# Tuning a nanobody against a CYTH domain protein

The starting design is a nanobody that sits against a CYTH domain-containing protein from the Terrabacteria group. Its CDR3 loop covers a hydrophobic patch formed by a target helix and neighbouring strands, while CDR1, CDR2 and part of the framework meet acidic residues nearby.

The target sequence is: MSNAIEIEAKALVRKEDYEKLAALFPKGKKISQTNYYIDSESRDLAQEGIALRVREKEGAYEMTLKTPLSEGLLEKNCPIDPEDFQSLLKKGLFPKNDIARFLTMLDFDVDTLRILTSLSTDRIDVPYEGGLLSLDKNEYSSQTDYEIEFEYNNLEGAQKLLRGLLQKEGIPCELSTSTKGGRAMKAIGK

The starting nanobody is: QLQLVESGGGLVQAGGSMRLSCAASGTIAGKWSGWHRQAPGKQRELVARIRGSSTYYDDSVKGRFTISRDNTKNTVYLQMNSLKVEDTAVYYCAATEVRRVGGDLEAKKYWGQGTQVTVSS

Folding the sequences together gives this model.
Amino acid sequence: MSNAIEIEAKALVRKEDYEKLAALFPKGKKISQTNYYIDSESRDLAQEGIALRVREKEGAYEMTLKTPLSEGLLEKNCPIDPEDFQSLLKKGLFPKNDIARFLTMLDFDVDTLRILTSLSTDRIDVPYEGGLLSLDKNEYSSQTDYEIEFEYNNLEGAQKLLRGLLQKEGIPCELSTSTKGGRAMKAIGK
Amino acid sequence: QLQLVESGGGLVQAGGSMRLSCAASGTIAGKWSGWHRQAPGKQRELVARIRGSSTYYDDSVKGRFTISRDNTKNTVYLQMNSLKVEDTAVYYCAATEVRRVGGDLEAKKYWGQGTQVTVSS
């Protein structure tokens, strides 16, 4: 699995604006995914700025750890099989993988880590202007939000092209720095 | 190569206090730092961890021990109050560095040589 960081611009939009954009791309590739967010009850990982999740997509499960260090944002990715996922979900048994070893080296107790919440996404992927436009309908904690992401080969271009699309369609454009995980975890409180 | 040197250990009566220091040969800002201990015949166990303003304590020491850090002196401290005989152990300072190596994320842990703490009844 590649550890390359994706360059993207994002915006939260209203339902009606999301629907307008989706109608522009009726042949977009539809994908469903669910993110399961993991921390301790005392939010030990979040206190250090660490984010941990398992993403279920197209029958595969991938665990991702993100850590904000002085060297920039670092990611560690591990595939996990469905049986290990079920053990984590149902019994709180953390997989014995490279992410577990990494967290142990940082003196975290992986036995305290649980799936705390999830966020399901219905995504429409569209090739757009040499990048990838993703139209997301996210559901979590009885809430729904709508998010537009544009992956590109540089940040300035990603922002300019996303703004241009939204302006052309008369959609208010306020680029977002929030994350799906941040919103999902905030919705359940502490 | 980061080197860690503990000091401040020794003999103390139960109920007493002691402060351990861990001097690092280089920068500890941005690293996970902590204290572990190993009693005779037991496995080494985490006592306390600090990074930035975030701290963690083992249940057996909560309310009695305080970890702190001085980044300008590259030093980690463990203030131990209300000491009990079961706190007797060799105390080790540790620091964990995270970096990218060969396209992967790697953690490297550094250990001190240890300092003996003996709590007498």

Numbering is sequential along each chain and follows no antibody scheme. The target's patch comprises Leu69, Leu74, Phe102, Met105, Leu106 and Phe108, bordered by the charges of Glu48, Lys76 and Asp107. All structures and binding outcomes here are computed rather than measured.

## Ser54 to Arg and Glu106 to Ala

Will these mutations let the binder engage the target more strongly? No, the prediction is far weaker binding.

Binder Ser54 in CDR2 starts out hydrogen bonded to target Glu48, while binder Glu106 in CDR3 only grazes target Phe102. The variant has no reliable modelled position, so neither mutation can be singled out.

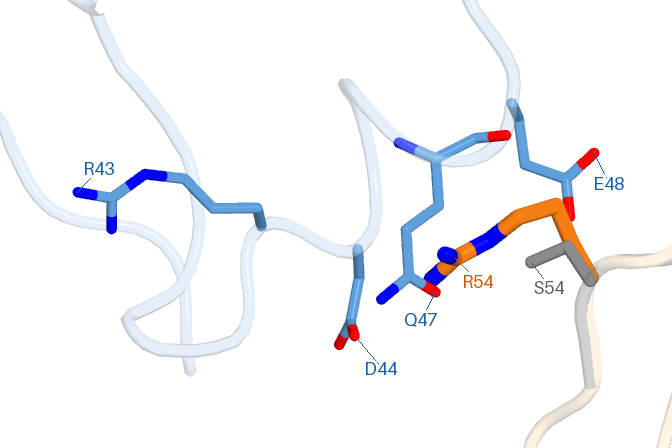
Ser54 to Arg is overlaid on the earlier pose near target Gln47 and Glu48, with the old side chain gray, the new one orange and target residues blue. Each close-up shows one of several predicted models, with close polar atoms joined by dashes; the text goes by what most predictions agree on, which may be fewer bonds.

## Trp32 to Arg and Leu105 to Ala

Is it true that this pair would impair recognition of the target? No, predicted recognition improves, making this the best design so far.

In CDR1, Trp32 lies against target Glu48, Leu69, Leu106 and Phe108. Arginine keeps the Leu106 contact and forms a salt bridge with Glu48, plausibly a better match for an acid. That glutamate also pairs with binder Arg49 and loses its bond to binder Ser54. In CDR3, Ala105 preserves leucine's contacts with target Leu74, Lys76 and Phe102.

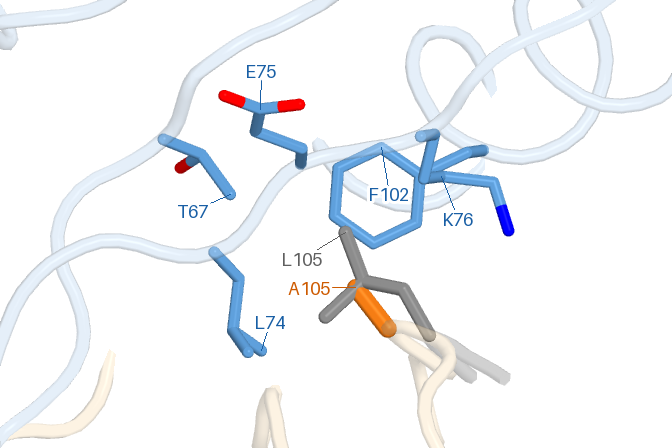
Leu105 to Ala is shown beside target Leu74, Lys76 and Phe102.

## Arg32 to Asn and Arg49 to Tyr

Is this variant expected to keep, gain or lose binding? It is likely to lose a great deal.

Both binder arginines form salt bridges with target Glu48, and Arg49 also bonds to the backbone of target Asp107. With neutral replacements, no convincing complex emerges, possibly because this acidic region loses its positive partners.

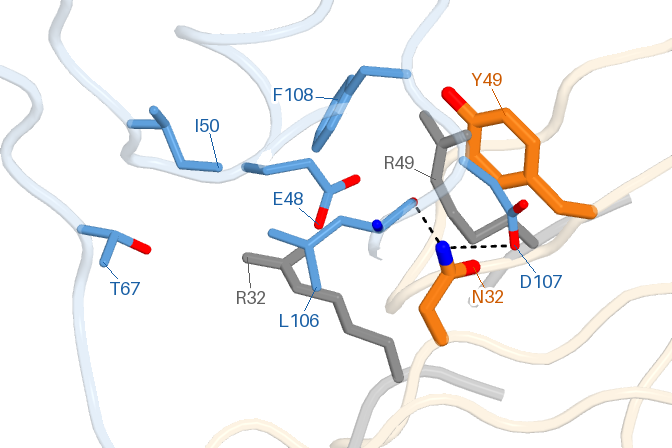
Arg32 to Asn and Arg49 to Tyr appear with target Glu48, Asp107 and Phe108.

## Arg51 to Tyr and Ala107 to Leu

How does this variant stack up against the best design so far? Predicted binding is roughly level, and the pair is not kept.

In CDR2, Tyr51 rests on target Glu48, which the arginine only brushes. Binder Leu107 covers target Phe102 and Met105, as alanine does. Meanwhile, binder Val98 loses target Leu106 and binder Ala105 loses target Lys76, perhaps cancelling any benefit.

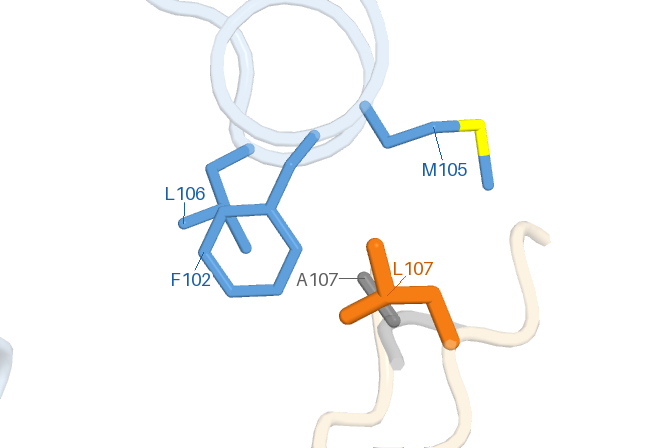
Ala107 to Leu is shown with target Phe102, Met105 and Leu106.

## Arg32 to Leu and Glu106 to Ile

Do these mutations hurt binding? Yes, they are predicted to weaken it.

Binder Leu32 touches target Leu106 and Asp107 but cannot replace arginine's salt bridge to target Glu48. Binder position 106 only skims target Phe102 either way, so the missing bridge is the likelier cause.

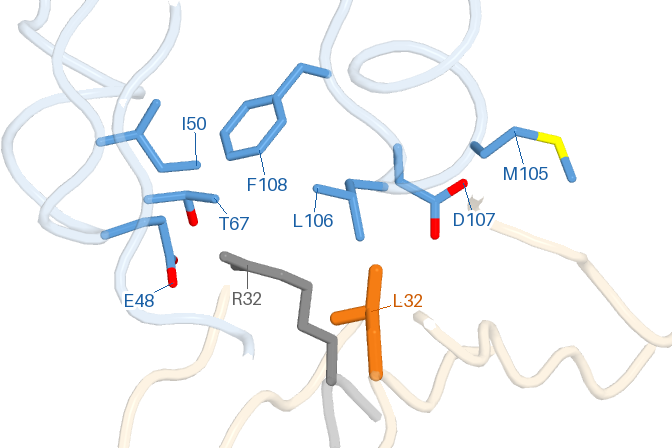
Arg32 to Leu appears among target Glu48, Leu106 and Asp107.

## Arg99 to Asn and Lys108 to Arg

What does this pair do to affinity? It has no discernible computed effect and is set aside.

Before and after, binder position 99 has no lasting target contact, and binder position 108 scarcely reaches target Met105. These CDR3 side chains appear peripheral.

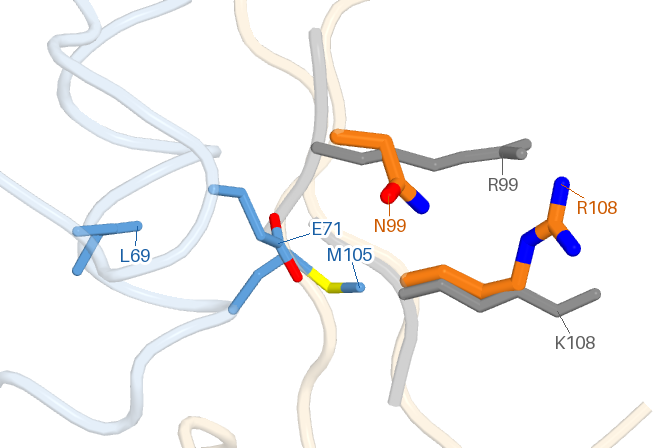
Arg99 to Asn and Lys108 to Arg are drawn with target Leu69, Glu71 and Met105.

## Thr96 to Val and Asp104 to Ser

Will these CDR3 mutations strengthen the binder's hold? Yes, modelled binding is stronger, and both carry forward.

Valine swaps threonine's hydroxyl for a methyl and settles against target Met105 and Leu106, nonpolar residues that threonine hardly touches. Binder Ser104 hydrogen bonds to target Lys76, and binder Glu106 takes over aspartate's salt bridge to it, although binder Ala105 stops packing against that lysine. Either mutation could account for the gain.

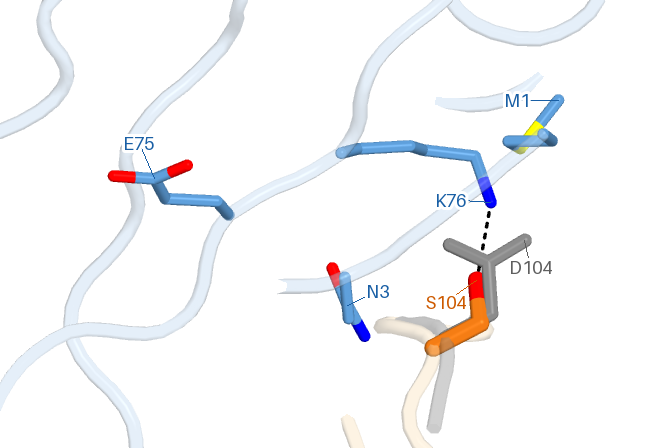
Asp104 to Ser is shown near target Asn3, Glu75 and Lys76.

## Val98 to Ala and Ala107 to Lys

Is it true that these mutations would impair recognition? Yes, predicted recognition is severely impaired.

Binder Val98 and Ala107 together cover Phe102, Met105 and Leu106 on the target helix. The variant cannot be placed with confidence. Shrinking one side chain and charging the other probably suits this greasy surface poorly.

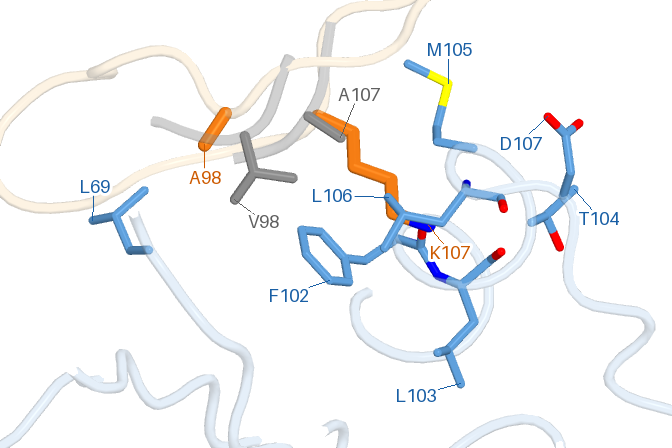
Val98 to Ala and Ala107 to Lys are overlaid on the earlier pose by target Phe102, Met105 and Leu106.

## Arg32 to Leu and Val96 to Trp

Should we expect this variant to keep, gain or lose binding? A large loss is expected.

Leucine removes the charge that pairs with target Glu48, and tryptophan may be too bulky where valine meets target Met105 and Leu106. With no dependable structure for the variant, both explanations remain inferences.

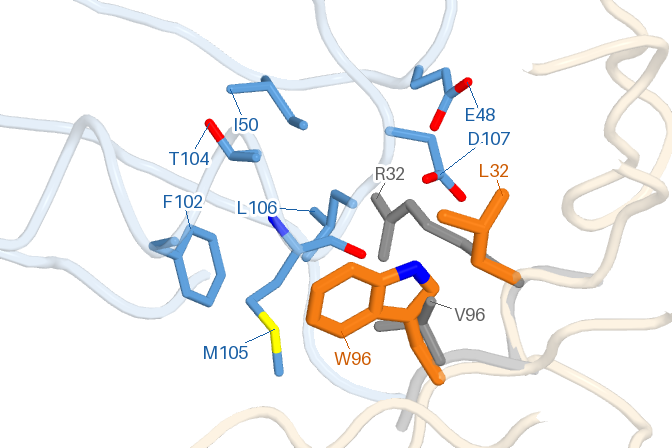
Arg32 to Leu and Val96 to Trp are overlaid on the earlier pose near target Glu48, Met105 and Leu106.

## Arg99 to Phe and Arg100 to Glu

How does this variant compare with the best design so far? It comes out ahead on predicted binding and takes its place.

The contacts do not explain why. Binder position 99 grazes target Leu69 and Leu74 in both designs, and position 100 still leans on that same Leu74. CDR3 does become less positive, which may matter.

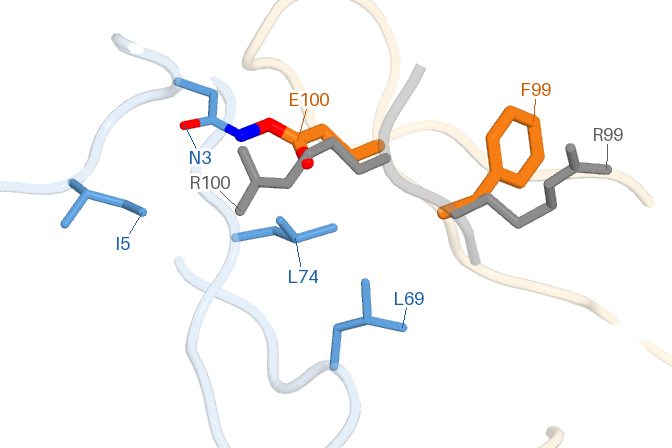
Arg99 to Phe and Arg100 to Glu appear beside target Leu69 and Leu74.

## Arg51 to Asn and Val98 to Tyr

Does this pair hurt binding? Yes, computed binding weakens.

Binder Asn51 gains a hydrogen bond to target Glu48, and Tyr98 adds target Leu69 to valine's contacts. Binder Arg32 and Lys109 also gain bonds to the target backbone. However, binder Val96, Glu100 and Ala105 lose contacts with target Leu106, Leu74 and Glu75, respectively. The large ring may nudge CDR3 out of place.

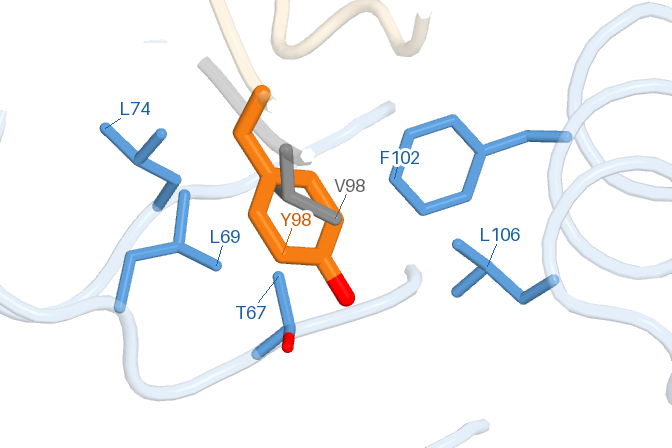
Val98 to Tyr is shown with target Leu69, Phe102 and Leu106.

## Gly103 to Arg and Lys109 to Met

How do these CDR3 mutations affect affinity? Predicted affinity falls sharply.

Binder Lys109 lies along target Met105 and forms a salt bridge with target Asp107, which methionine cannot do. Binder Gly103 brushes target Asn3 and Glu75, where arginine might crowd the loop. No trustworthy complex is available to separate these possibilities.

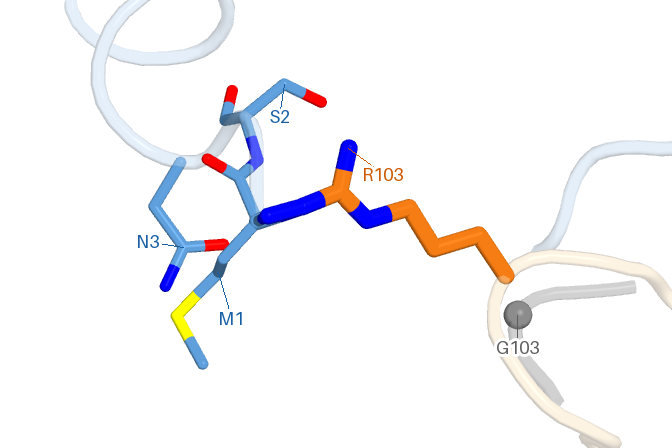
Gly103 to Arg is drawn near target Met1, Ser2 and Asn3.

## Arg32 to Asn and Gly103 to Tyr

Will this variant engage the target more strongly? No, far less strongly, according to the prediction.

Binder Asn32 hardly reaches target Glu48 and Leu106, giving up arginine's salt bridge and packing. Binder Tyr103 makes only glancing contact, and the loop may miss glycine's flexibility. New hydrogen bonds from binder Arg51 to target Thr67 and Pro68 apparently cannot compensate.

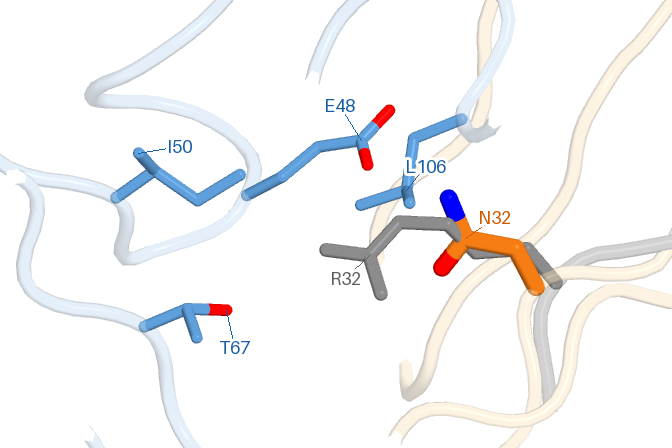
Arg32 to Asn appears with target Glu48, Thr67 and Leu106.

## Val96 to Trp and Ala105 to Lys

Is it fair to say this pair would impair recognition? Yes, modelled recognition suffers badly.

Binder Val96 touches target Leu106. Binder Ala105 nestles against target Leu74 and Phe102 while its backbone bonds to target Glu75 and Lys76. The variant finds no well-defined position, suggesting that one or both larger side chains fit poorly.

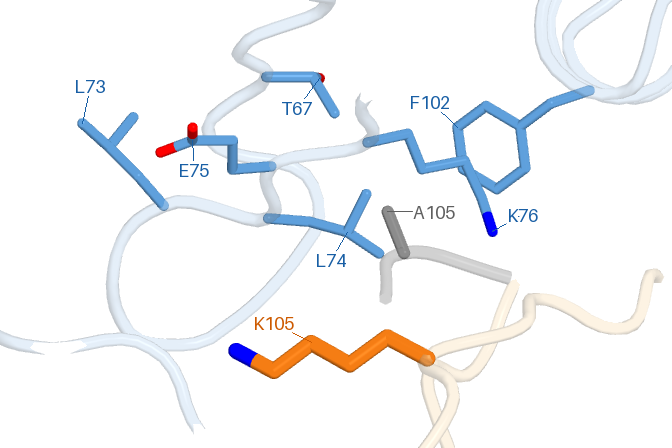
Ala105 to Lys is shown by target Leu74, Glu75, Lys76 and Phe102.

## Arg51 to Ser and Val98 to Ile

Is binding likely to be kept, gained or lost with these mutations? A gain is expected, and both are kept.

Binder Ile98 meets target Phe102 and Leu106 as valine does, and its extra carbon may fill the space better. Binder Ser51, like the arginine, only skims target Glu48. Target Leu106 gains a backbone hydrogen bond from binder Arg32 but loses its packing with binder Val96. Neither mutation can claim the credit alone.

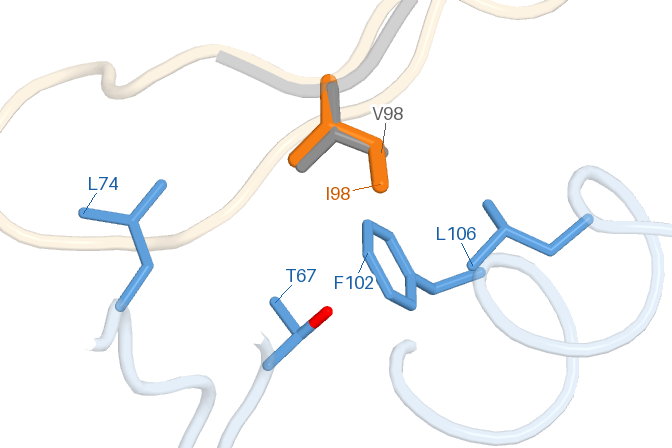
Val98 to Ile is drawn with target Leu74, Phe102 and Leu106.

## Glu100 to Phe and Gly103 to Asn

Where does this variant stand against the best design so far? It is far behind on predicted binding.

Binder Phe100 reaches target Leu69 as well as Leu74, while Asn103 only brushes the target's N-terminus. Binder Ala105 loses its backbone bond to target Glu75, and binder Glu106 its salt bridge to target Lys76. One or both mutations seem to disturb the loop's fit along that strand.

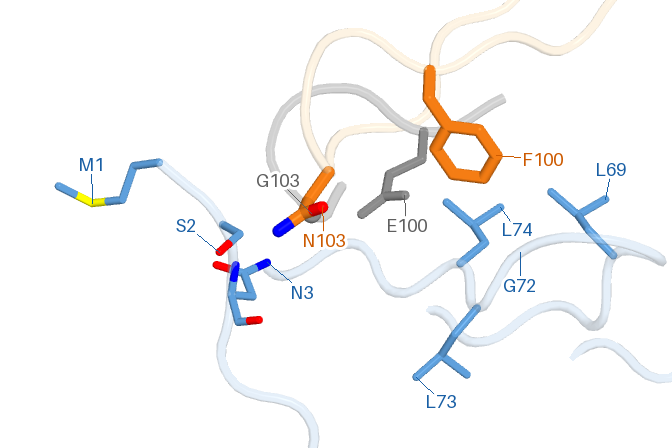
Glu100 to Phe and Gly103 to Asn appear near target Asn3, Leu69 and Leu74.

## Ser54 to Gly and Glu106 to Leu

Do these mutations harm binding? Yes, the predicted harm is large.

Glycine loses serine's hydrogen bond to the backbone of target Gln47. Leucine loses glutamate's salt bridge to target Lys76 and offers only faint contact in return. Either polar loss could contribute.

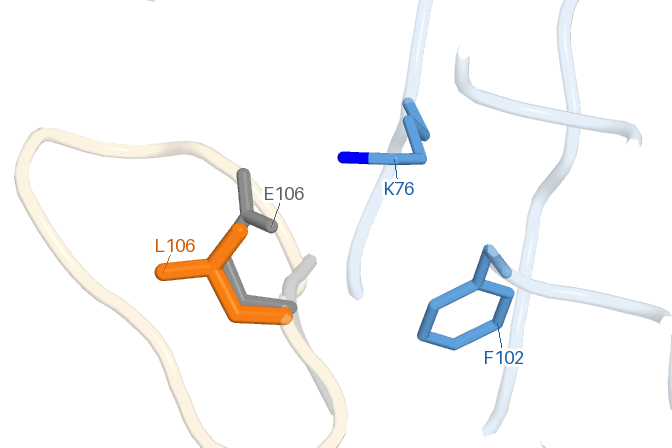
Glu106 to Leu is shown with target Lys76 and Phe102.

## The best design overall

The best design carries Trp32 to Arg, Arg51 to Ser, Thr96 to Val, Val98 to Ile, Arg99 to Phe, Arg100 to Glu, Asp104 to Ser and Leu105 to Ala. It is predicted to bind far better than the start, with a confidently modelled interface.

Its sequence is: QLQLVESGGGLVQAGGSMRLSCAASGTIAGKRSGWHRQAPGKQRELVARISGSSTYYDDSVKGRFTISRDNTKNTVYLQMNSLKVEDTAVYYCAAVEIFEVGGSAEAKKYWGQGTQVTVSS

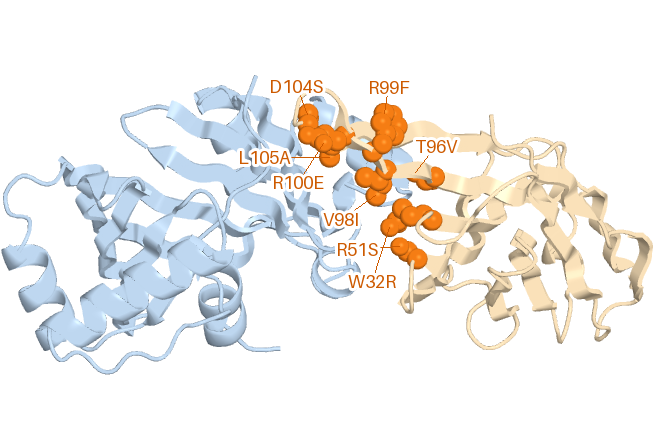
The final complex shows the target in pale blue and the binder in pale orange, with side chains that differ from the start as orange spheres.

## What this target wants from a binder

The predictions favor matching the charges around the hydrophobic patch. Binder Arg32 and Arg49 pair with target Glu48, and binder Lys109 pairs with target Asp107, supported by framework His36 and Leu46. Binder Ser104 and Glu106 engage target Lys76, while binder Ser54 bonds to the target backbone at Gln47.

Over the patch itself, they favor modest nonpolar side chains: isoleucine at binder position 98 and alanine at 105 and 107, with the Ala105 backbone bonded to the target strand.

Because mutations come in pairs, the cautions are tentative. The predictions argue against removing those salt bridges, replacing binder Gly103, placing large aromatics at binder positions 96 or 98, or putting lysine at 105 or 107. Extra packing seems to offer little when it costs CDR3 its bonds to the target strand.